The binder, an antibody Fv, covers a mostly helical surface of the quinol monooxygenase YgiN from Mucilaginibacter. Small alanines and exposed tyrosines offer room for nonpolar packing there, beside a charged helix end that runs into a loop.

Target: MNSKIKLIANIDILPGFEEEVKNAMVAMAMETRKETGCELFLVNTREDSPQMIVNYEVYQNQEAFELHKTYAYAATFFDYVKGKIKDDKIEVVYLTGLSS

Starting design: VH: EVQLQQSGPELVQPGASVKISCKTSGYLFKFFATHWVKQSHGKSLEWIGGIVPVIGKISYKQSFKDKATLTVDKSSSTAYMELNSLTSEDSAVYYCATETFDYWGQGTLVTVSA VL: DILLTQSPAILSVSPGERVSFSCRASQSVKDLLHWFQQRINGSPRLLIEYASKLASGIPSRFSGSGSGTDFTLTINSVESEDIADYYCQQSLGWTATFGSGTKLEIK

Structure prediction before any mutation:
Amino acid sequence: MNSKIKLIANIDILPGFEEEVKNAMVAMAMETRKETGCELFLVNTREDSPQMIVNYEVYQNQEAFELHKTYAYAATFFDYVKGKIKDDKIEVVYLTGLSS
Amino acid sequence: EVQLQQSGPELVQPGASVKISCKTSGYLFKFFATHWVKQSHGKSLEWIGGIVPVIGKISYKQSFKDKATLTVDKSSSTAYMELNSLTSEDSAVYYCATETFDYWGQGTLVTVSA
Amino acid sequence: DILLTQSPAILSVSPGERVSFSCRASQSVKDLLHWFQQRINGSPRLLIEYASKLASGIPSRFSGSGSGTDFTLTINSVESEDIADYYCQQSLGWTATFGSGTKLEIK
Repeated sequence: MNSKIKLIANIDILPGFEEEVKNAMVAMAMETRKETGCELFLVNTREDSPQMIVNYEVYQNQEAFELHKTYAYAATFFDYVKGKIKDDKIEVVYLTGLSS
Repeated sequence: EVQLQQSGPELVQPGASVKISCKTSGYLFKFFATHWVKQSHGKSLEWIGGIVPVIGKISYKQSFKDKATLTVDKSSSTAYMELNSLTSEDSAVYYCATETFDYWGQGTLVTVSA
Repeated sequence: DILLTQSPAILSVSPGERVSFSCRASQSVKDLLHWFQQRINGSPRLLIEYASKLASGIPSRFSGSGSGTDFTLTINSVESEDIADYYCQQSLGWTATFGSGTKLEIK
């Protein structure tokens, strides 16, 4: 029985902040990939909308995803991007796997 | 390669101040905390505080809040700790470390003369 | 402040023995508990991160377990190079705490 958490995280970067937010996300990704509960953390932008960060993330379970949000480097990212992303919001879209 | 290179040993008089540097390389310094740790001779490790450059967040252990001042120079990727009003109880080795403590400086010996 | 209590203060074992180090937190630190080795005159060295993940370059004889408040570091077959002080450390939020340490001695 698969209890893994699979998600897309979307971030709409406000004009003028693209490099700052992208660099901060890359820094956070380097540490996130070391988390015991993080199985995959891929950071991308949309080709047709390069201000849109789109992450594909996989965590062992819901607890691992909640823990990720409490780590210092994640908290630093969230504080740093305030006022630099639309609505100060990261949109999380949960996914159901069709193949393994 | 991640490196933290600390300034050399200090011999100082009681009541003086000292400023220790920690020059870093090989990682994204400004996005992560730099931590400072005290170890008196034969004693355990004691966290002093940490600083995150890009958000300006400085955290101190309460007992060090009036003793230590943490700063950074983002352009040179260097962290600093100043210790004020030194007494013999401040004689110790002081380390800097990365956010997850996976890399440490070599330590800086501070000796406060009697 | 979160307190980390390490026990015992000193462990004395023979080469090849299995040894375990205990660390108890005064409140839950989730999996944010890490283990360090410090040999005489050396800087601390990360052994285990996130309670159970072996750090890069660390021999597989080291392992960690636990979550919440009770954590264990284990060396499954002690070698003479393992003579050192061992510390647990928590990193909840932007703060950190070290335990008081356990000295490992080889008989």

All structures and outcomes here are computed, so each verdict reflects a predicted interface that no experiment has tested. Binder residues are marked HC (heavy chain) or LC (light chain), and unmarked residues belong to the target. Numbering is sequential along each chain and follows no antibody scheme. Each step starts from the parent, the best design so far.

Step 1 combines LC Lys30Tyr and LC Gly93Val. In the parent, the lysine in CDR-L1 rests against Leu67, and the glycine in CDR-L3 grazes Ala72. The variant is predicted to bind the target much worse and is dropped. The tyrosine reaches Glu63 as well as Leu67, but the valine finds no steady partner, and neighboring LC Trp94 loses its hold on Ala75 and Thr76. A branched side chain in place of glycine may disturb CDR-L3, though either substitution could be responsible.

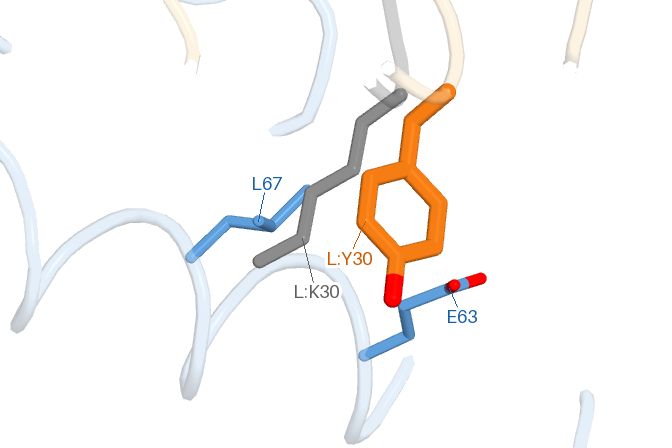
LC Lys30Tyr near Glu63 and Leu67, with the old binder laid onto the new pose, the old side chain gray, the new one orange and target residues blue. In every panel, a dashed line is a polar contact in that particular model; the discussion ignores those that don't recur across predictions.

Step 2 pairs LC Leu32Asn with LC Glu49Leu. The old leucine lies against Tyr71, while the framework glutamate has no steady target contact. For this variant, predicted binding improves, and it becomes the parent. The asparagine only brushes Tyr71, and the new leucine lightly meets Lys34 and Thr36. Nearby, LC Tyr50 gains packing against Lys34 and a backbone hydrogen bond to Thr36, and LC Lys53 bonds to the Arg33 backbone, although HC Phe32 and HC Glu99 lose contacts with Tyr73. Together the substitutions may let CDR-L2 settle against the helix end.

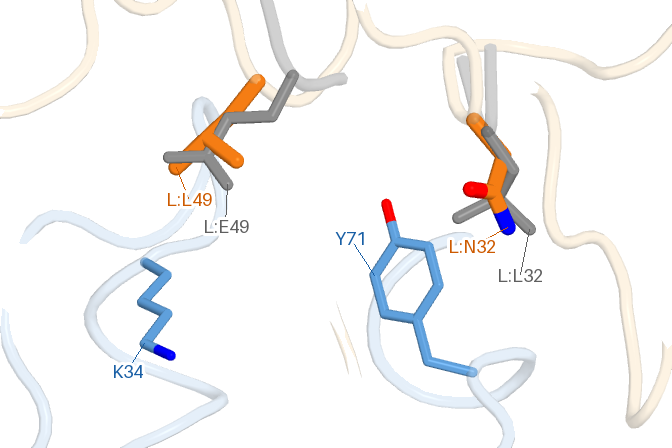
LC Leu32Asn and LC Glu49Leu with Lys34 and Tyr71.

Step 3 makes HC Thr100Asn and LC Tyr50Asp. The CDR-H3 threonine hydrogen-bonds to Lys34. The CDR-L2 tyrosine lies against Lys34, Glu35 and Tyr71 and has a backbone hydrogen bond to Thr36. Relative to the parent, the pair makes a poorer predicted binder and is not kept. The asparagine bonds to Glu31 instead, and the aspartate hardly reaches Thr36 and Tyr71. The salt bridge from HC Asp102 to Lys34 and the hydrogen bond from LC Asp31 to Tyr71 also disappear, suggesting a looser grip on both target residues.

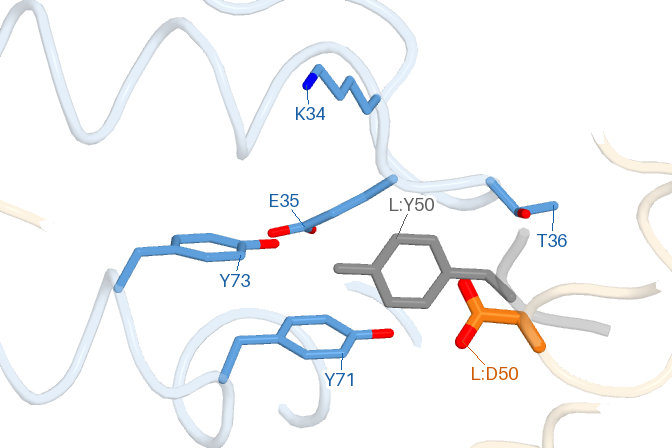
LC Tyr50Asp with Lys34, Glu35, Thr36, Tyr71 and Tyr73.

Step 4 introduces HC Asp102Tyr and LC Trp94Ser. The aspartate forms the salt bridge with Lys34, and the tryptophan covers Ala72 and Ala75. These substitutions leave a much weaker binder in the prediction, so the parent stays. The tyrosine touches Lys34 without pairing its charge, and the serine makes no lasting contact. Both the lost charge pair and the uncovered alanines plausibly contribute.

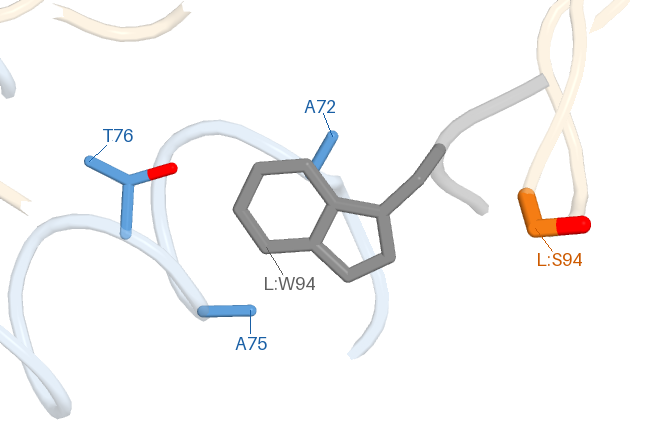
LC Trp94Ser with Ala72, Ala75 and Thr76.

In step 5 the binder is changed by HC Phe31Val and LC Lys30His. The CDR-H1 phenylalanine sits among Asn23, Ala24, Ala27 and Tyr80, and the lysine meets Leu67. What follows for predicted binding is a large impairment, and the pair is discarded. Histidine keeps the Leu67 contact, whereas valine only skims Ala24 and Thr76. The missing ring is the likelier cause.

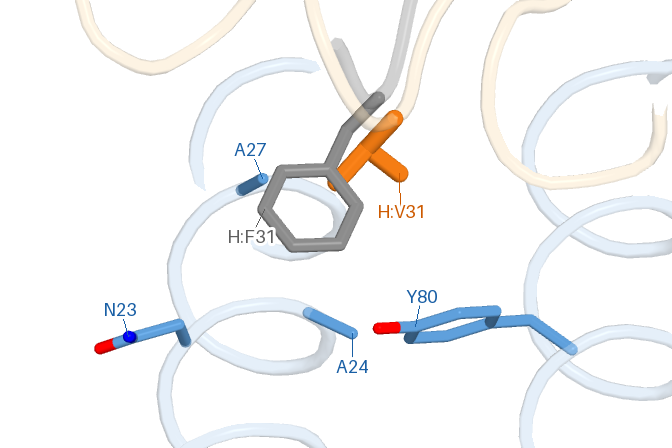
HC Phe31Val with Asn23, Ala24, Ala27 and Tyr80.

Step 6 makes LC Trp94Tyr alone, replacing the ring over Ala72 and Ala75. The variant shows a gain in computed affinity and becomes the parent. Tyrosine still rests on Ala72 and adds hydrogen bonds to the side chain and backbone of Thr76, while LC Leu49 gains a backbone hydrogen bond to Thr36. A ring tipped with a hydroxyl seems to suit a site where alanine lies beside threonine.

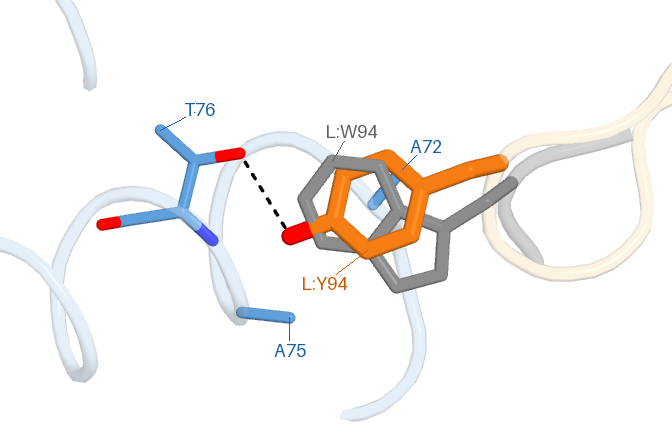
LC Trp94Tyr with Ala72, Ala75 and Thr76.

Step 7 combines HC Phe31Tyr and HC Val52Pro. The phenylalanine fills its site between Asn23, Ala24, Ala27 and Tyr80, and the CDR-H2 valine just reaches Thr76. The variant is predicted to bind much worse and is dropped. It cannot be placed reliably on the target, so contacts do not explain the result. The hydroxyl might crowd the site, or proline might distort the loop.

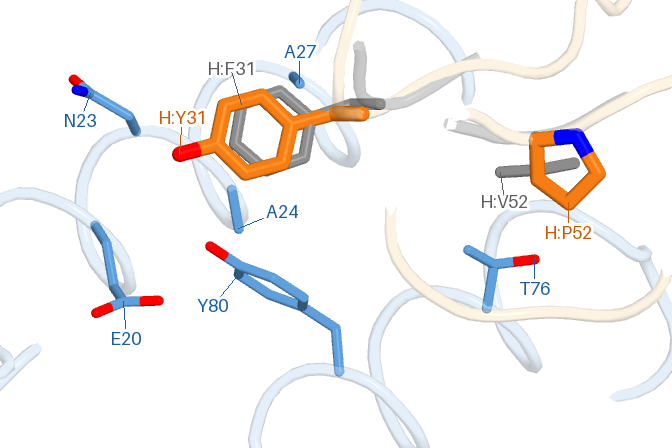
HC Phe31Tyr and HC Val52Pro with Glu20, Asn23, Ala24, Ala27, Thr76 and Tyr80.

Step 8 tries LC Asn32Tyr with LC Lys53Arg. The asparagine brushes Tyr71, while the lysine bonds to the Arg33 backbone and lies along Lys34 and Thr36. For this variant, modelled binding deteriorates sharply, and the parent stays. Yet the tyrosine hydrogen-bonds to Thr70 and the Tyr71 backbone, and the arginine to the backbone from Arg33 to Glu35. LC Asp31 loses Leu67 and LC Leu49 loses its Thr36 bond, but the contacts do not readily account for so large a drop.

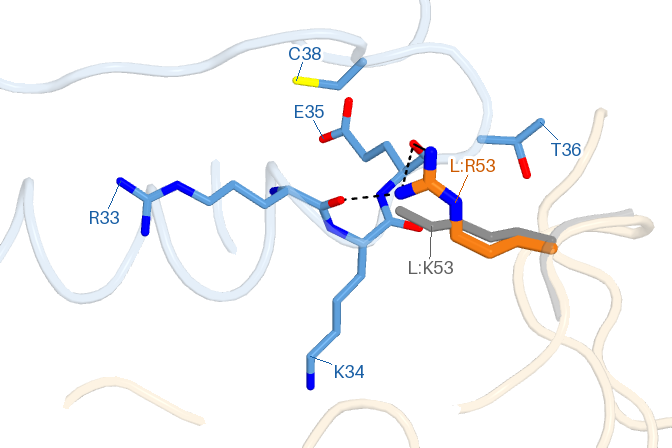
LC Lys53Arg with Arg33, Lys34, Glu35, Thr36 and Cys38.

Step 9 makes HC Phe32Tyr and LC Leu92Ser. The phenylalanine leans on Ala27 and Glu31, and the CDR-L3 leucine has no steady partner. Relative to the parent, the pair makes a better predicted binder and is carried forward. Tyrosine preserves the packing and adds a hydrogen bond to the Ala27 backbone, while serine also lacks a steady contact. The new bond is a plausible reason, but an indirect effect of the serine cannot be excluded.

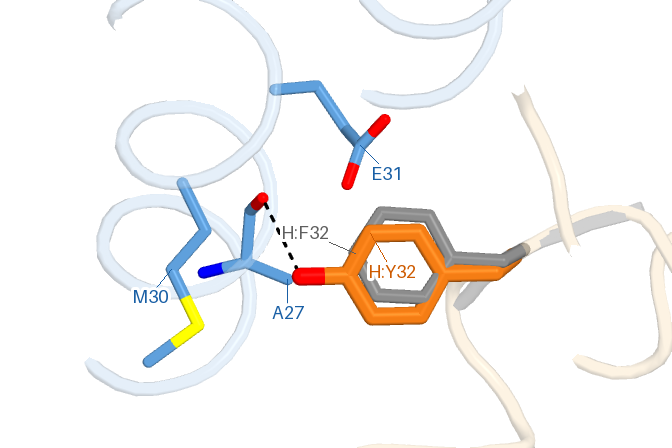
HC Phe32Tyr with Ala27, Met30 and Glu31.

Step 10 pairs HC Leu28Glu with LC Ser52Pro. The CDR-H1 leucine touches Ala27, and the CDR-L2 serine grazes Thr36. The substitutions leave about as good a binder in the prediction, and the parent is retained. Glutamate gives up Ala27, while proline settles against Thr36 and its neighbors gain contacts with Lys34 and Tyr73. These effects may cancel, or each may be small.

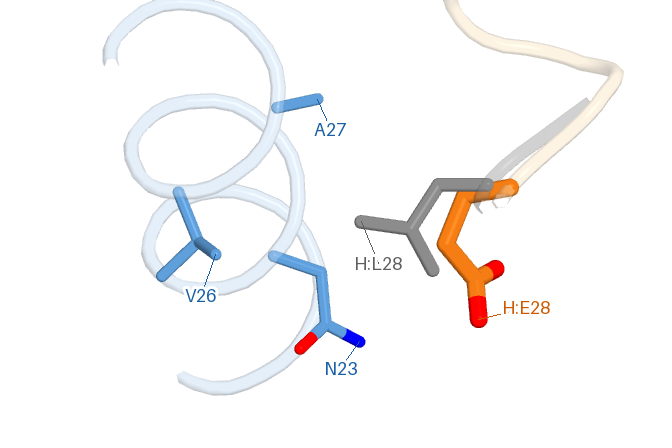
HC Leu28Glu with Asn23, Val26 and Ala27.

In step 11 the binder is changed by HC Leu28Phe, at the same leucine beside Ala27. The predicted result is essentially no net effect, so leucine stays. The ring spreads across Asn23, Val26 and Ala27, which suggests that extra packing at this position is worth little.

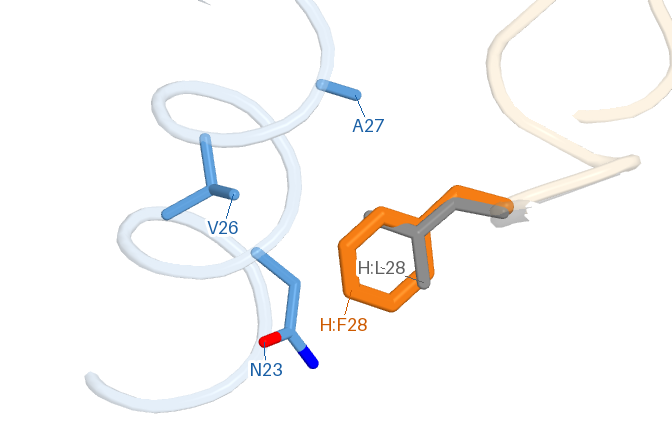
HC Leu28Phe with Asn23, Val26 and Ala27.

Step 12 introduces LC Leu49Asp and LC Tyr94Ala. The leucine has a backbone hydrogen bond to Thr36, and the tyrosine engages Ala72 and Thr76. The variant shows a large loss in computed affinity and is discarded. Aspartate only skims Lys34 and Thr36, and alanine has no steady contact. As with serine in step 4, losing the CDR-L3 ring probably matters, though neither step isolates it.

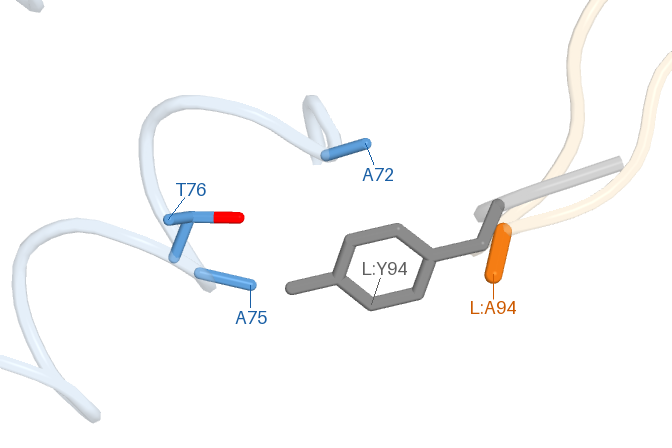
LC Tyr94Ala with Ala72, Ala75 and Thr76.

Step 13 combines HC Tyr32Met and LC Leu49Trp. The tyrosine lies against Ala27 and Glu31 and bonds to the Ala27 backbone, and the leucine holds its backbone bond to Thr36. The variant is predicted to bind worse and is not kept. Methionine retains the packing without the hydrogen bond, while tryptophan trades Thr36 for packing and a hydrogen bond at Lys34. Either lost bond could explain the decline.

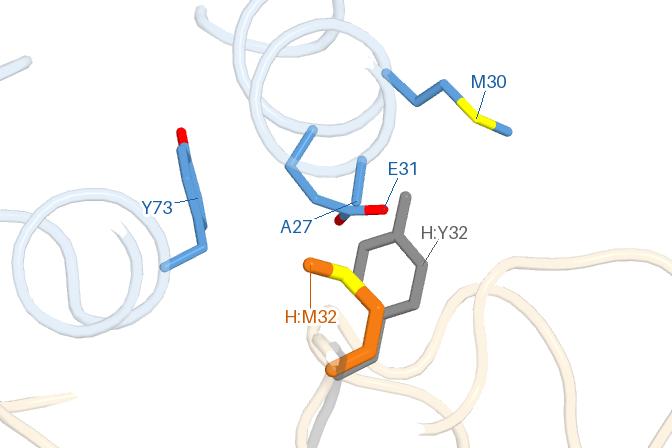
HC Tyr32Met with Ala27, Met30, Glu31 and Tyr73.

Step 14 makes HC Val54Leu, where the CDR-H2 valine rests on Tyr80. For this variant, binding is expected to deteriorate, so valine stays. Leucine still meets Tyr80, but HC Phe31 no longer does. The longer side chain appears to interfere with its neighbor's packing.

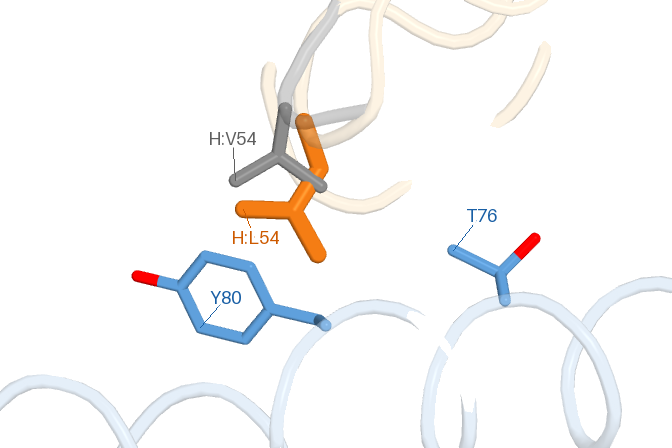
HC Val54Leu with Thr76 and Tyr80.

Step 15 tries HC Thr100Glu with LC Tyr50Thr. The old threonine bonds to Lys34, and the tyrosine spans Lys34, Glu35, Thr36 and Tyr71. Relative to the parent, the pair makes a far poorer predicted binder and is dropped. Glutamate touches Tyr73 but sits close to the like charge of Glu31. The new threonine offers only a hydrogen bond to Thr36, and LC Asp31 and LC Asn32 lose contacts with Tyr71. Repulsion and lost aromatic packing probably both count.

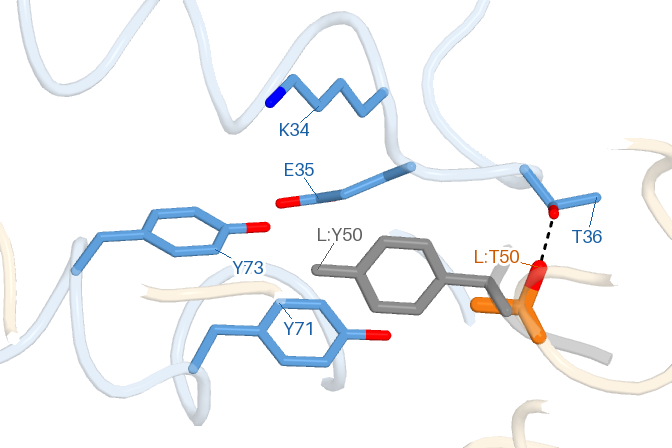
LC Tyr50Thr with Lys34, Glu35, Thr36, Tyr71 and Tyr73.

Step 16 makes HC Phe31Asp alone, replacing the ring among Asn23, Ala24, Ala27 and Tyr80. The substitution leaves a weaker predicted binder, and the parent stands. Aspartate keeps only Ala27, presumably because it is too short and polar for this largely nonpolar site.

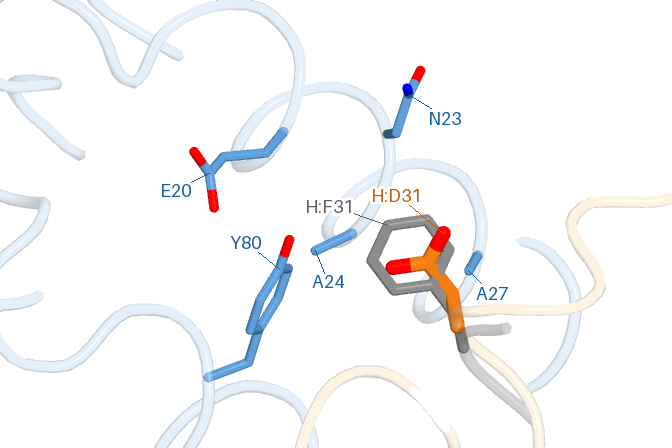
HC Phe31Asp with Glu20, Asn23, Ala24, Ala27 and Tyr80.

The best design comes from step 9 and is predicted to bind far better than the start, with a confidently modelled interface. It carries HC Phe32Tyr, LC Leu32Asn, LC Glu49Leu, LC Leu92Ser and LC Trp94Tyr.

Final design: VH: EVQLQQSGPELVQPGASVKISCKTSGYLFKFYATHWVKQSHGKSLEWIGGIVPVIGKISYKQSFKDKATLTVDKSSSTAYMELNSLTSEDSAVYYCATETFDYWGQGTLVTVSA VL: DILLTQSPAILSVSPGERVSFSCRASQSVKDNLHWFQQRINGSPRLLILYASKLASGIPSRFSGSGSGTDFTLTINSVESEDIADYYCQQSSGYTATFGSGTKLEIK

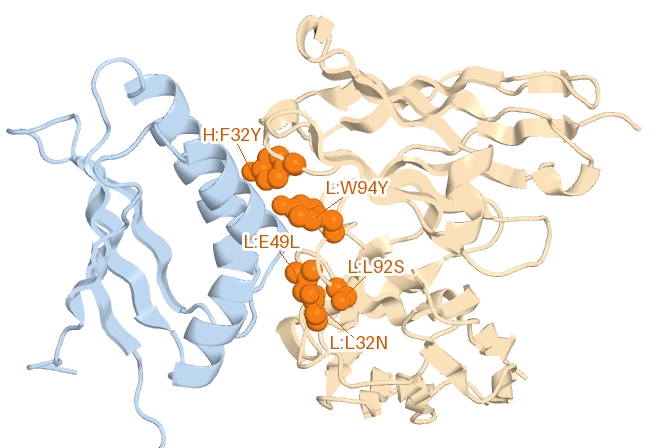
The whole final complex, with the target pale blue, the binder pale orange and side chains that differ from the start as orange spheres.

On this target, the predictions favor an interface carried by aromatic rings. They place phenylalanine at HC 31 between the alanines and Tyr80, and tyrosines at HC 32 and LC 94, where packing combines with hydrogen bonds to Ala27 and Thr76 respectively. LC Tyr50 links the loop after Lys34 to Tyr71. Single substitutions support the choices at HC 31 and LC 94, whereas the others rest on paired changes, as does the preference for LC Asn32 with LC Leu49.

Around those rings, the predictions favor a compact valine at HC 54 and, less certainly, HC Thr100 and HC Asp102 as polar partners for Lys34. HC 28 looks tolerant. They argue against shrinking the rings, crowding Tyr80 or bringing an acid from HC 100 toward Glu31, and they do not reliably reward larger side chains simply for adding contacts.